# Tuning a minibinder against a DUF3783 protein

The target is a DUF3783 domain-containing protein from Bacillota: MKDTILVYRLPEYIKSKIQSIGKDLDIAIDEIDPHDIHQTMGYLLHLEGYQRQSQSSILTMMQEPFVFFALQKDNQLELLLQLFRLKGIPFIPYKAVLTQHNVNYTFSQLYQSVAKEYSYMTQKPQ

The starting design is a 68-residue minibinder: MERRLTKEELFERLYRDYRAFRALSGLISAEEALRIFLRRLLLFFEEPEDFREFAREFSGFVRERDAQ

Predicted complex (target, then binder):
């Protein structure tokens, strides 16, 4: 599988910077469509064996930007985070990296899990 | 959040999560399980230096609790 970054609800100027980094590092950049939030991460990554699921008509409130990293090597994550900083990409609180477990989560499930963990780790008042 | 957690309360919650992760991870060493567990948390820190200090402190907490 080619290294991939999925982006969700990023402003265009940030998305353009991430696309430039992806071109330099041969990383595919795809955007998650709001209509696909109930699809598995494996489907969104176009992995073999992951099929499109029946879609719920219920939309959840997922308004924050999100970045998902599907990388073959563990050490690339820290490099990418450094490059984000060097290229002036602001800190994006909601991020995750592909695992053998979360590949089977829907994006909606993953997003909500990450949002909860971020609140917990940073103790932000709501 | 109704009140701010103390560092000890946060570390207790993270320790429970870490132990659950370690138990499900099978035959890997406790040290490797901790390294993997902490790597996920890197994504929540804007400054790398803050993460490194957090990881050092939490690792010490884990060693102390594992010894009890």
């Amino acid at each position: 599988m080619k290294d991939t970054i999925l982006v969700y609800r990023l402003p265009e100027y940030i998305k353009s910077k991430i696309q430039s980094i992806g071109k330099d590092l041969d990383i595919a950049i795809d955007e998650i469509d709001p209509h696909d939030i109930h699809q598995t991460m494996g489907y969104l990554l176009h992995l073999e064996g992951y099929q499109r699921q029946s879609q719920s008509s219920i939309l959840t409130m997922m308004q924050e930007p999100f970045v998902f990293f599907a990388l073959q090597k563990d050490n690339q994550l820290e490099l990418l985070l450094q490059l984000f900083r060097l290229k002036g990409i602001p800190f994006i609180p909601y991020k995750a990296v592909l695992t053998q477990h979360n590949v089977n989560y829907t994006f909606s499930q993953l997003y909500q899990s990450v949002a909860k963990e971020y609140s917990y780790m940073t103790q932000k008042p709501q | 959040m109704e009140r701010r957690l103390t560092k000890e309360e946060l570390f207790e919650r993270l320790y429970r999560d870490y132990r659950a992760f370690r138990a499900l991870s099978g035959l890997i060493s406790a040290e490797e399980a901790l390294r993997i567990f902490l790597r996920r948390l890197l994504l929540f820190f804007e400054e790398p230096e803050d993460f490194r200090e957090f990881a050092r402190e939490f690792s010490g907490f884990v060693r102390e609790r594992d010894a009890q």

Helix 2 of the binder lies across target residues L77, L81, K95 and A96, with acidic D74, E78 and E117 nearby. Helix 1 meets target Y120, and several hydrophobic side chains gather around target M121. Below, residues numbered up to 68 are the binder's, and higher numbers are the target's.

All structures and binding effects are model predictions, so experiments might show something different. Each variant is built from the running best, initially the starting design, and compared with it.

## Helix 2 and its flanking contacts

Problem 1. What happens with R40H, L41K and L43W, all in helix 2?

Solution. The variant ranks lower, and has no reliable predicted pose. Originally, R40 forms a salt bridge with target E117, L41 touches M121, and L43 nestles among L77, L81, K95 and A96. Weaker charge pairing, a buried lysine or tryptophan's bulk could each contribute.

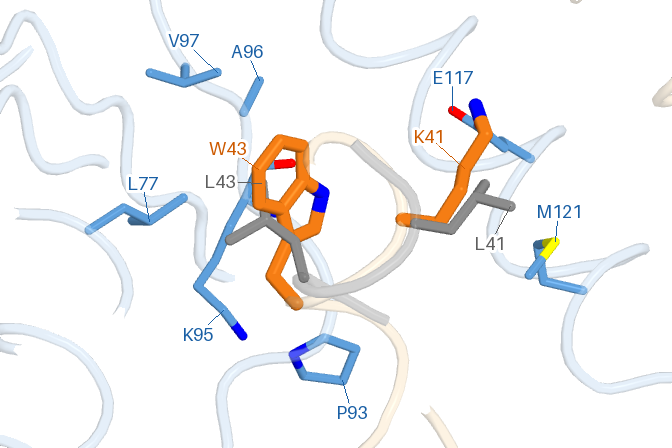
L43W and L41K near target L77, K95 and M121, with old side chains gray, new ones orange and target residues blue. Each close-up shows one of several predicted models, with close polar atoms joined by dashes; only those that persist from model to model count as bonds in the text.

Problem 2. How does R40Y fare alongside P48W and F54I in helix 3?

Solution. The combination is computed to be unfavorable. It replaces the arginine paired with target E117, the proline against R85 and the ring against M121. Its placement is uncertain, so the new contacts are unknown.

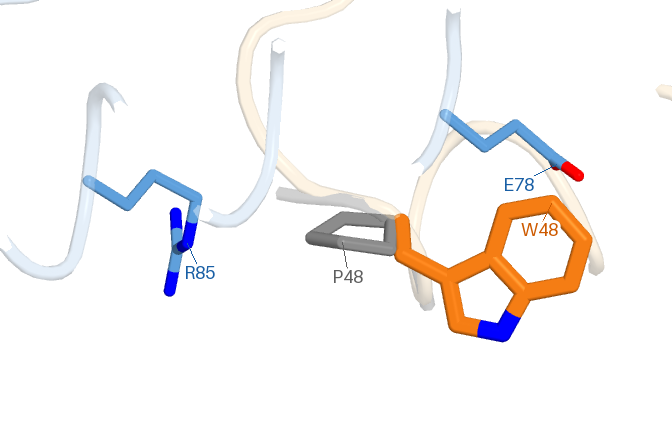
P48W laid onto the earlier design's pose, beside target E78 and R85.

Problem 3. What if R40Y comes with L5Q in the N-terminal loop?

Solution. This pair ranks lower, without a dependable pose. L5 originally rests on target Q123. Tyrosine lacks the positive charge that R40 offers target E117, a plausible cost, though L5Q may also matter.

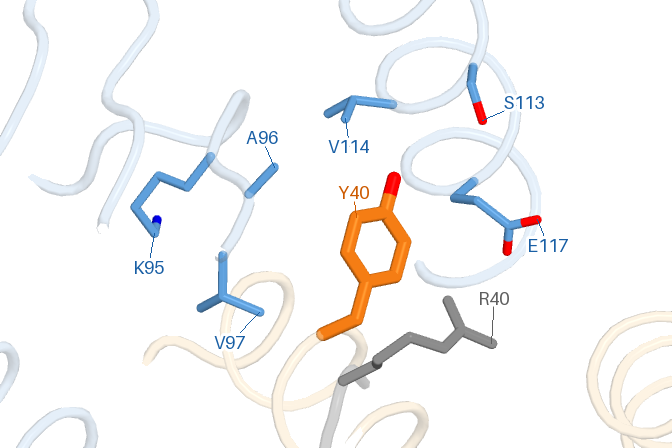
R40Y with target V97, V114 and E117.

Problem 4. What do the loop mutations M1A and F45N do?

Solution. They are computed to be unfavorable. In the running best, M1 contacts target Q123 and F45 helps cover M121. No clear pose emerges, but a small, polar asparagine probably suits methionine less well than a phenyl ring does.

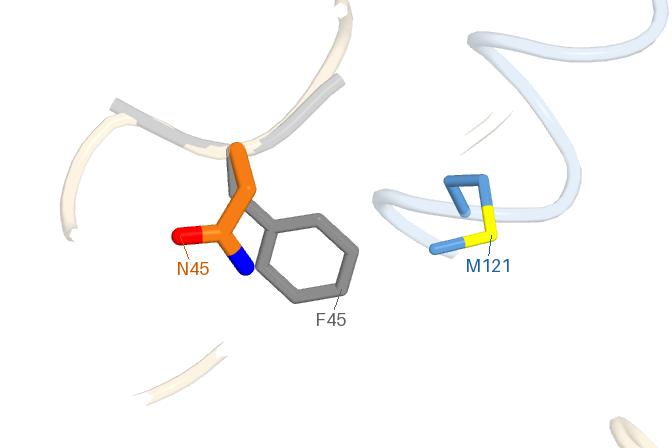
F45N beside target M121.

Problem 5. How does helix 2 respond to the aromatics R39W and L43Y?

Solution. The design ranks lower and cannot be placed reliably. R39 normally lies along target D74 and L77, hydrogen bonding to the D74 backbone, while L43 sits against L77 and L81. Large, rigid rings may fit these spaces poorly.

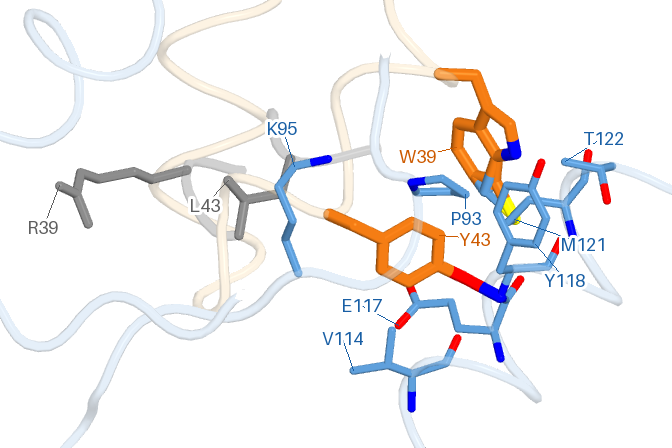
L43Y and R39W with target K95, E117, Y118 and M121.

Problem 6. Where does R13V in helix 1, together with R39K, rank?

Solution. It ranks about level, and the running best stays. Valine keeps the contact with target Y120. Lysine trades arginine's packing and hydrogen bond for a salt bridge with target D74, suggesting that either positive side chain can serve here.

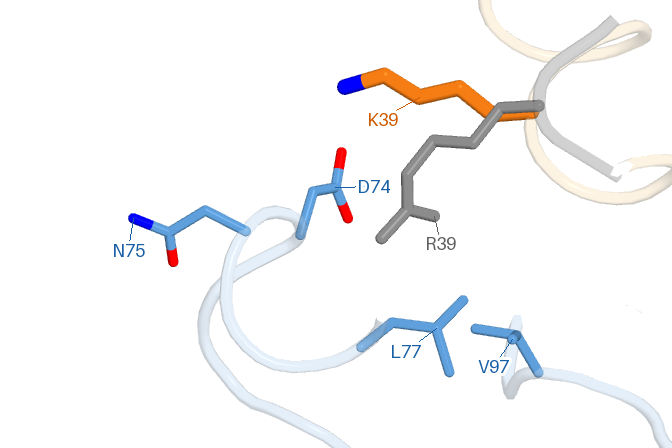
R39K near target D74, N75 and L77.

Problem 7. What follows from M1S, L43Q and F54Y?

Solution. The set is computed to be unfavorable, and its binding geometry is unresolved. Glutamine brings a polar amide where leucine meets target L77 and L81, which may be costly. Changes to the residues touching target Q123 and M121 prevent a firm attribution.

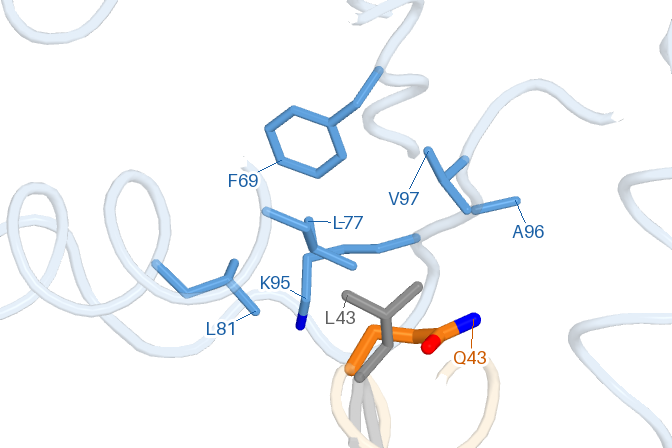
L43Q among target F69, L77, L81 and K95.

## The end of helix 2 and the target's strands

Problem 8. How do M1Y, R13W and L43D compare with the running best?

Solution. They rank far lower, with no trustworthy pose. Aspartate in L43's hydrophobic surroundings would have to shed water, a likely penalty. The larger rings replacing M1, by target Q123, and R13, by Y120, could add to it.

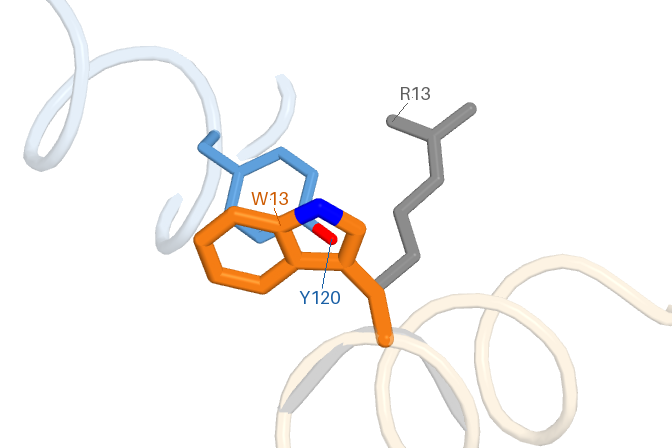
R13W overlaid on the earlier design's pose, next to target Y120.

Problem 9. What comes of the consecutive mutations L43V, F44E and F45Y?

Solution. They are computed to be strongly unfavorable. F44 originally lies against target E117, Y118 and M121, so glutamate would remove a ring and put like charges together. With the pose uncertain and both neighbors changed, that explanation remains an inference.

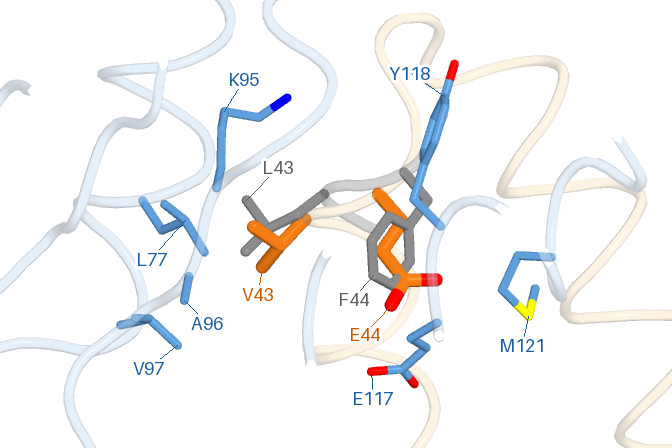
F44E and L43V on the earlier design's pose, with target L77, K95, E117 and Y118.

Problem 10. What is the effect of D17N, L41P and F44D?

Solution. The variant ranks far lower and finds no convincing placement. D17 in helix 1 only grazes target Y120, whereas L41 and F44 both contact M121. Proline may distort helix 2, and aspartate is unlikely to replace phenylalanine's nonpolar surface.

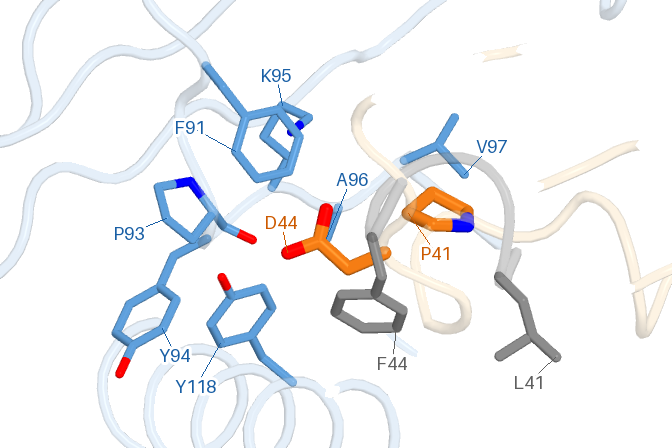
F44D and L41P on the earlier design's pose, near target P93, K95 and Y118.

Problem 11. How does F44V do with E46W in the following loop?

Solution. The pair ranks lower, its pose in doubt. Valine probably cannot span target Y118 and M121 as F44 does. E46 touches target F91 and hydrogen bonds to R85 through its own backbone, an arrangement tryptophan might disturb.

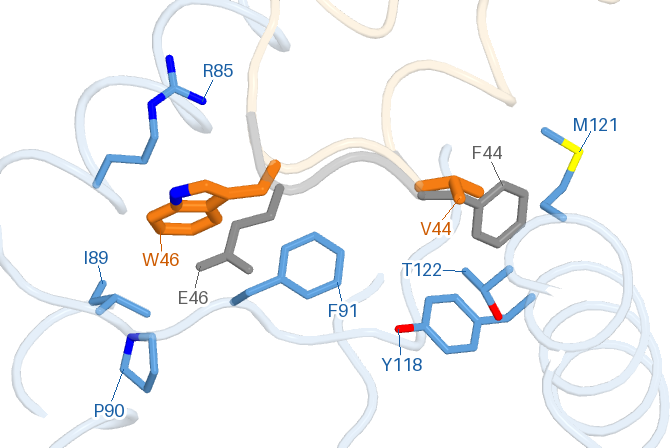
F44V and E46W with target R85, F91, Y118 and M121.

Problem 12. What about L43K with F44M?

Solution. This is computed to be strongly unfavorable, and the new contacts cannot be read reliably. Lysine would bring a charge beside target L77 and L81, close to positive K95. Methionine stays hydrophobic but may not reproduce the ring's fit against Y118 and M121.

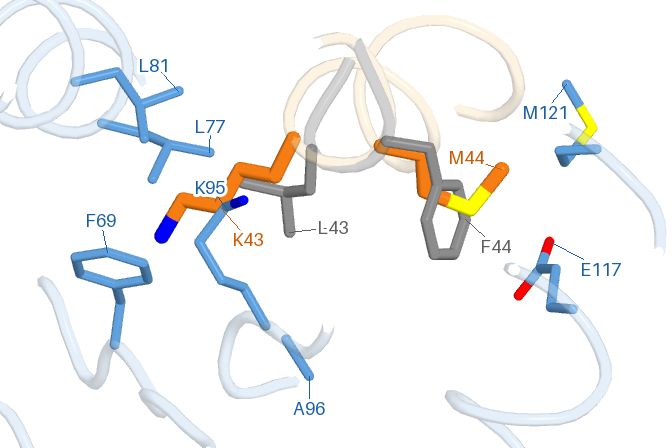
L43K and F44M on the earlier design's pose, with target L77, L81, K95 and M121.

Problem 13. Where do R13I, R40K and L43W leave the design?

Solution. It ranks lower, with no settled pose. Lysine retains the charge that pairs with target E117, so crowding by tryptophan near L77 and L81 is a reasonable suspect. Lysine's shorter reach, or isoleucine beside Y120, cannot be excluded.

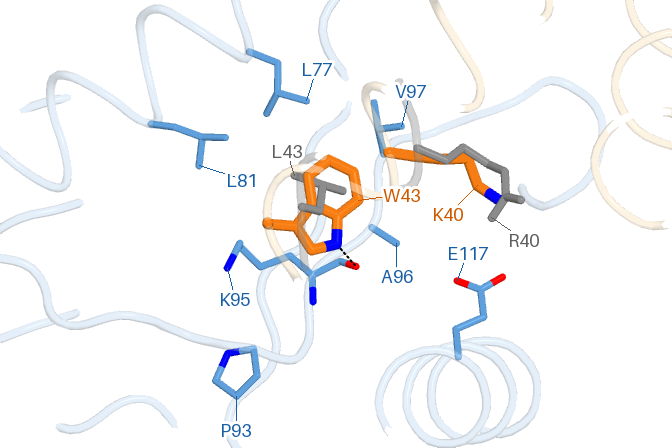
L43W and R40K near target L77, L81, K95 and E117.

Problem 14. What results when L43V accompanies R52H in helix 3?

Solution. The variant ranks far higher and becomes the running best. V43 retains leucine's contacts with target L77 and K95, including its backbone hydrogen bond to K95, and exchanges L81 and A96 for F69. H52 hydrogen bonds to target E78, where arginine had no lasting partner. Elsewhere, F21 and S25 engage target H101, and R39 gains a salt bridge with D74.

Compact valine may let the binder settle differently, but neither mutation is tested alone. L43V also appears in Problem 9, which suggests that its companions caused that drop.

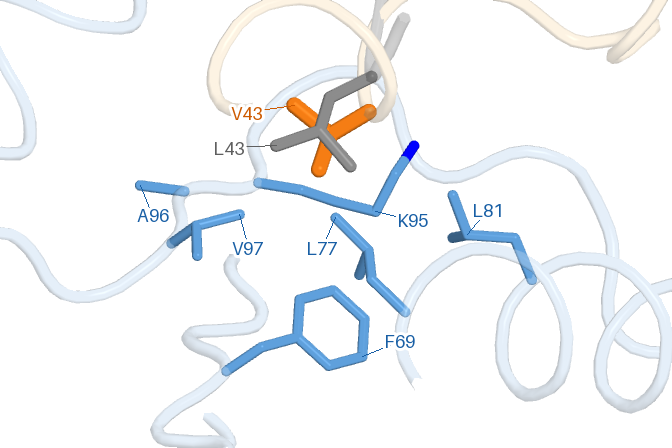
L43V among target F69, L77, L81 and K95.

## Helix 1 and the target's C-terminal end

Problem 15. How does L10Y in helix 1 fare with L27G in a loop?

Solution. The pair is computed to be unfavorable. Y10 lies against target Y120 and M121, where leucine only brushed Y120, but L14 loses M121 and S25 loses its hydrogen bond to H101. Position 27 has no persistent target contact either way, so any effect of glycine is presumably indirect, perhaps through loop flexibility.

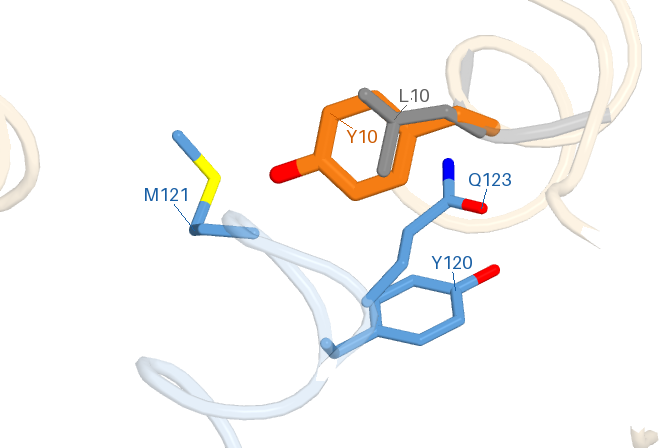
L10Y beside target Y120, M121 and Q123.

Problem 16. How does L10Y fare with I36L and E47D?

Solution. This combination ranks far higher and is carried forward. Y10 now stretches along target Y120, M121, Q123, K124 and P125. Its backbone hydrogen bonds to Y120 and its hydroxyl to the M121 backbone. L5 and L14 gain contact with Y120 and F54 with K124, while L5 gives up a backbone hydrogen bond to Q123.

L36 in helix 2 scarcely reaches target D74, and the loop's D47 loses glutamate's salt bridge with R85. Tyrosine, offering both a ring and a hydroxyl, therefore seems the likeliest contributor, though Problem 15 shows that context matters.

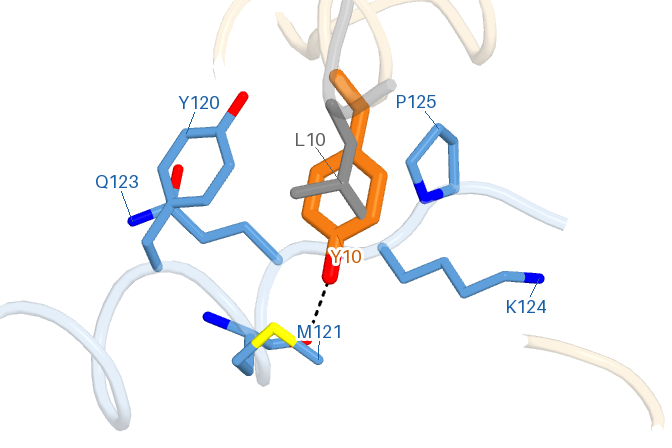
L10Y with target Y120, M121, Q123, K124 and P125.

## The binding face of helices 1 and 2

Problem 17. What do F44L and E53D change?

Solution. The design ranks far lower. L44 still touches target Y118 and M121 but loses phenylalanine's contacts with V114 and E117. Although V43 gains L81, Y10 loses its hydrogen bonds and its contact with Q123. Position 53 in helix 3 has no stable target partner before or after, so the missing ring is the more probable cause.

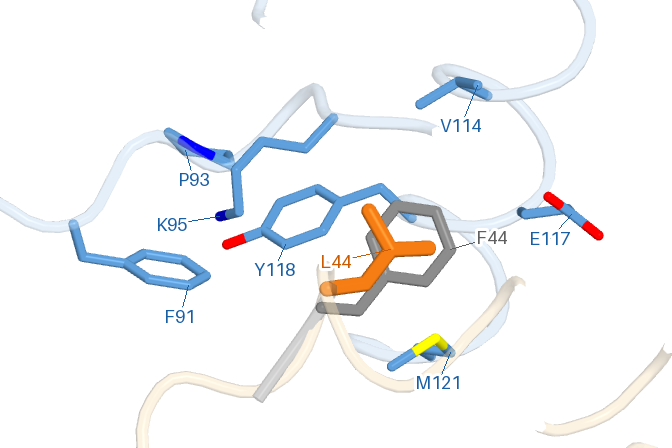
F44L among target V114, E117, Y118 and M121.

Problem 18. What is the outcome of L36S and L41F in helix 2?

Solution. Together they are computed to be strongly unfavorable. F41 contacts target E117 and M121 as leucine did, and S36 loses only a marginal touch on D74, so local contacts explain little. Y10, however, swaps its hydrogen bonds to Y120 and M121 for a bond to E117 and leaves Q123. Extra bulk at 41 may redirect it.

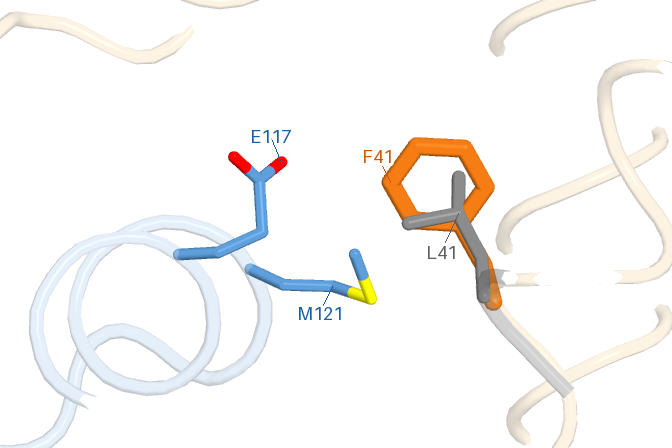
L41F beside target E117 and M121.

Problem 19. How does the reversion Y10L rank when paired with L42K?

Solution. It ranks far lower. L10 keeps only its packing against target Y120. K42 in helix 2 forms a salt bridge with E78 and still touches L81, but loses L77. H52 loses its bond to E78, possibly through competition with lysine, and F54 and E57 both part from target K124. New contacts from R4 and L5 to Q123 apparently do not compensate.

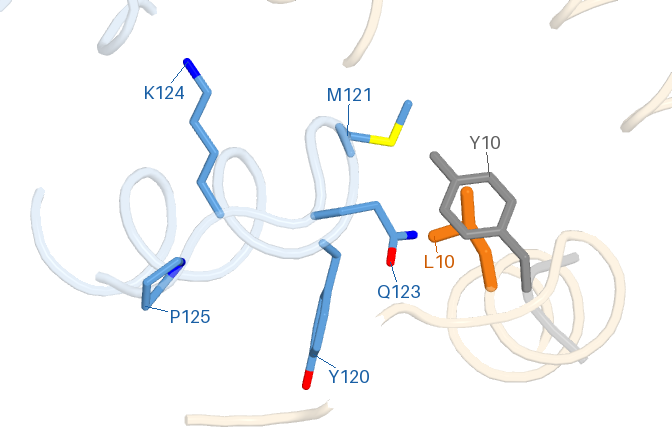
Y10L with target Y120, M121, Q123, K124 and P125.

## The whole interface

The overall best is the variant from Problem 16, carrying L10Y, I36L, L43V, E47D and R52H. It ranks far higher than the start, and its interface is predicted with confidence.

Its sequence is: MERRLTKEEYFERLYRDYRAFRALSGLISAEEALRLFLRRLLVFFEDPEDFHEFAREFSGFVRERDAQ

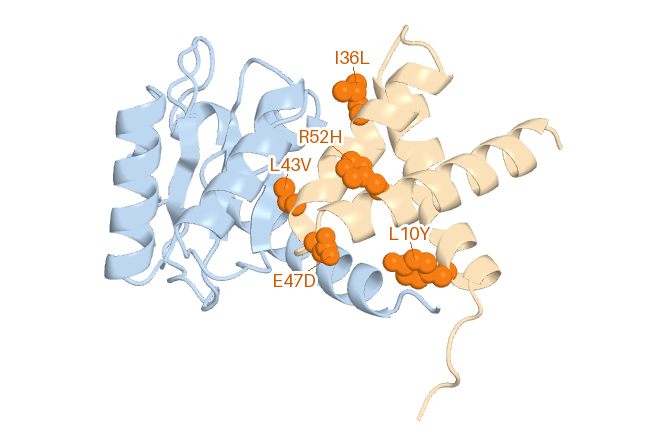
The final complex, with the target pale blue, the binder pale orange and side chains that differ from the start as orange spheres.

The predictions favor a closely fitted hydrophobic core on helix 2: compact valine at 43 against target F69, L77 and K95, phenylalanine at 44 against V114, E117, Y118 and M121, and leucines at 41 and 42. F45 and F54 help cover target M121. Tyrosine at 10 appears most useful when it can both lie along the target's C-terminal end and hydrogen bond to Y120 and M121.

Around this core, the predictions favor complementary polar groups. Position 39 takes a positive side chain for target D74, which R35 also pairs with. R40 faces E117, H52 meets E78, S25 meets H101, and E57 pairs with K124.

They disfavor variants with charged, polar or bulky aromatic residues at 43, and those replacing R40, L41 or F44. Every variant combines mutations, so these preferences are inferred from recurring patterns. Even hydrophobic swaps at 41 and 44 are best avoided, since such variants can keep most local contacts while losing Y10's predicted hold on the target.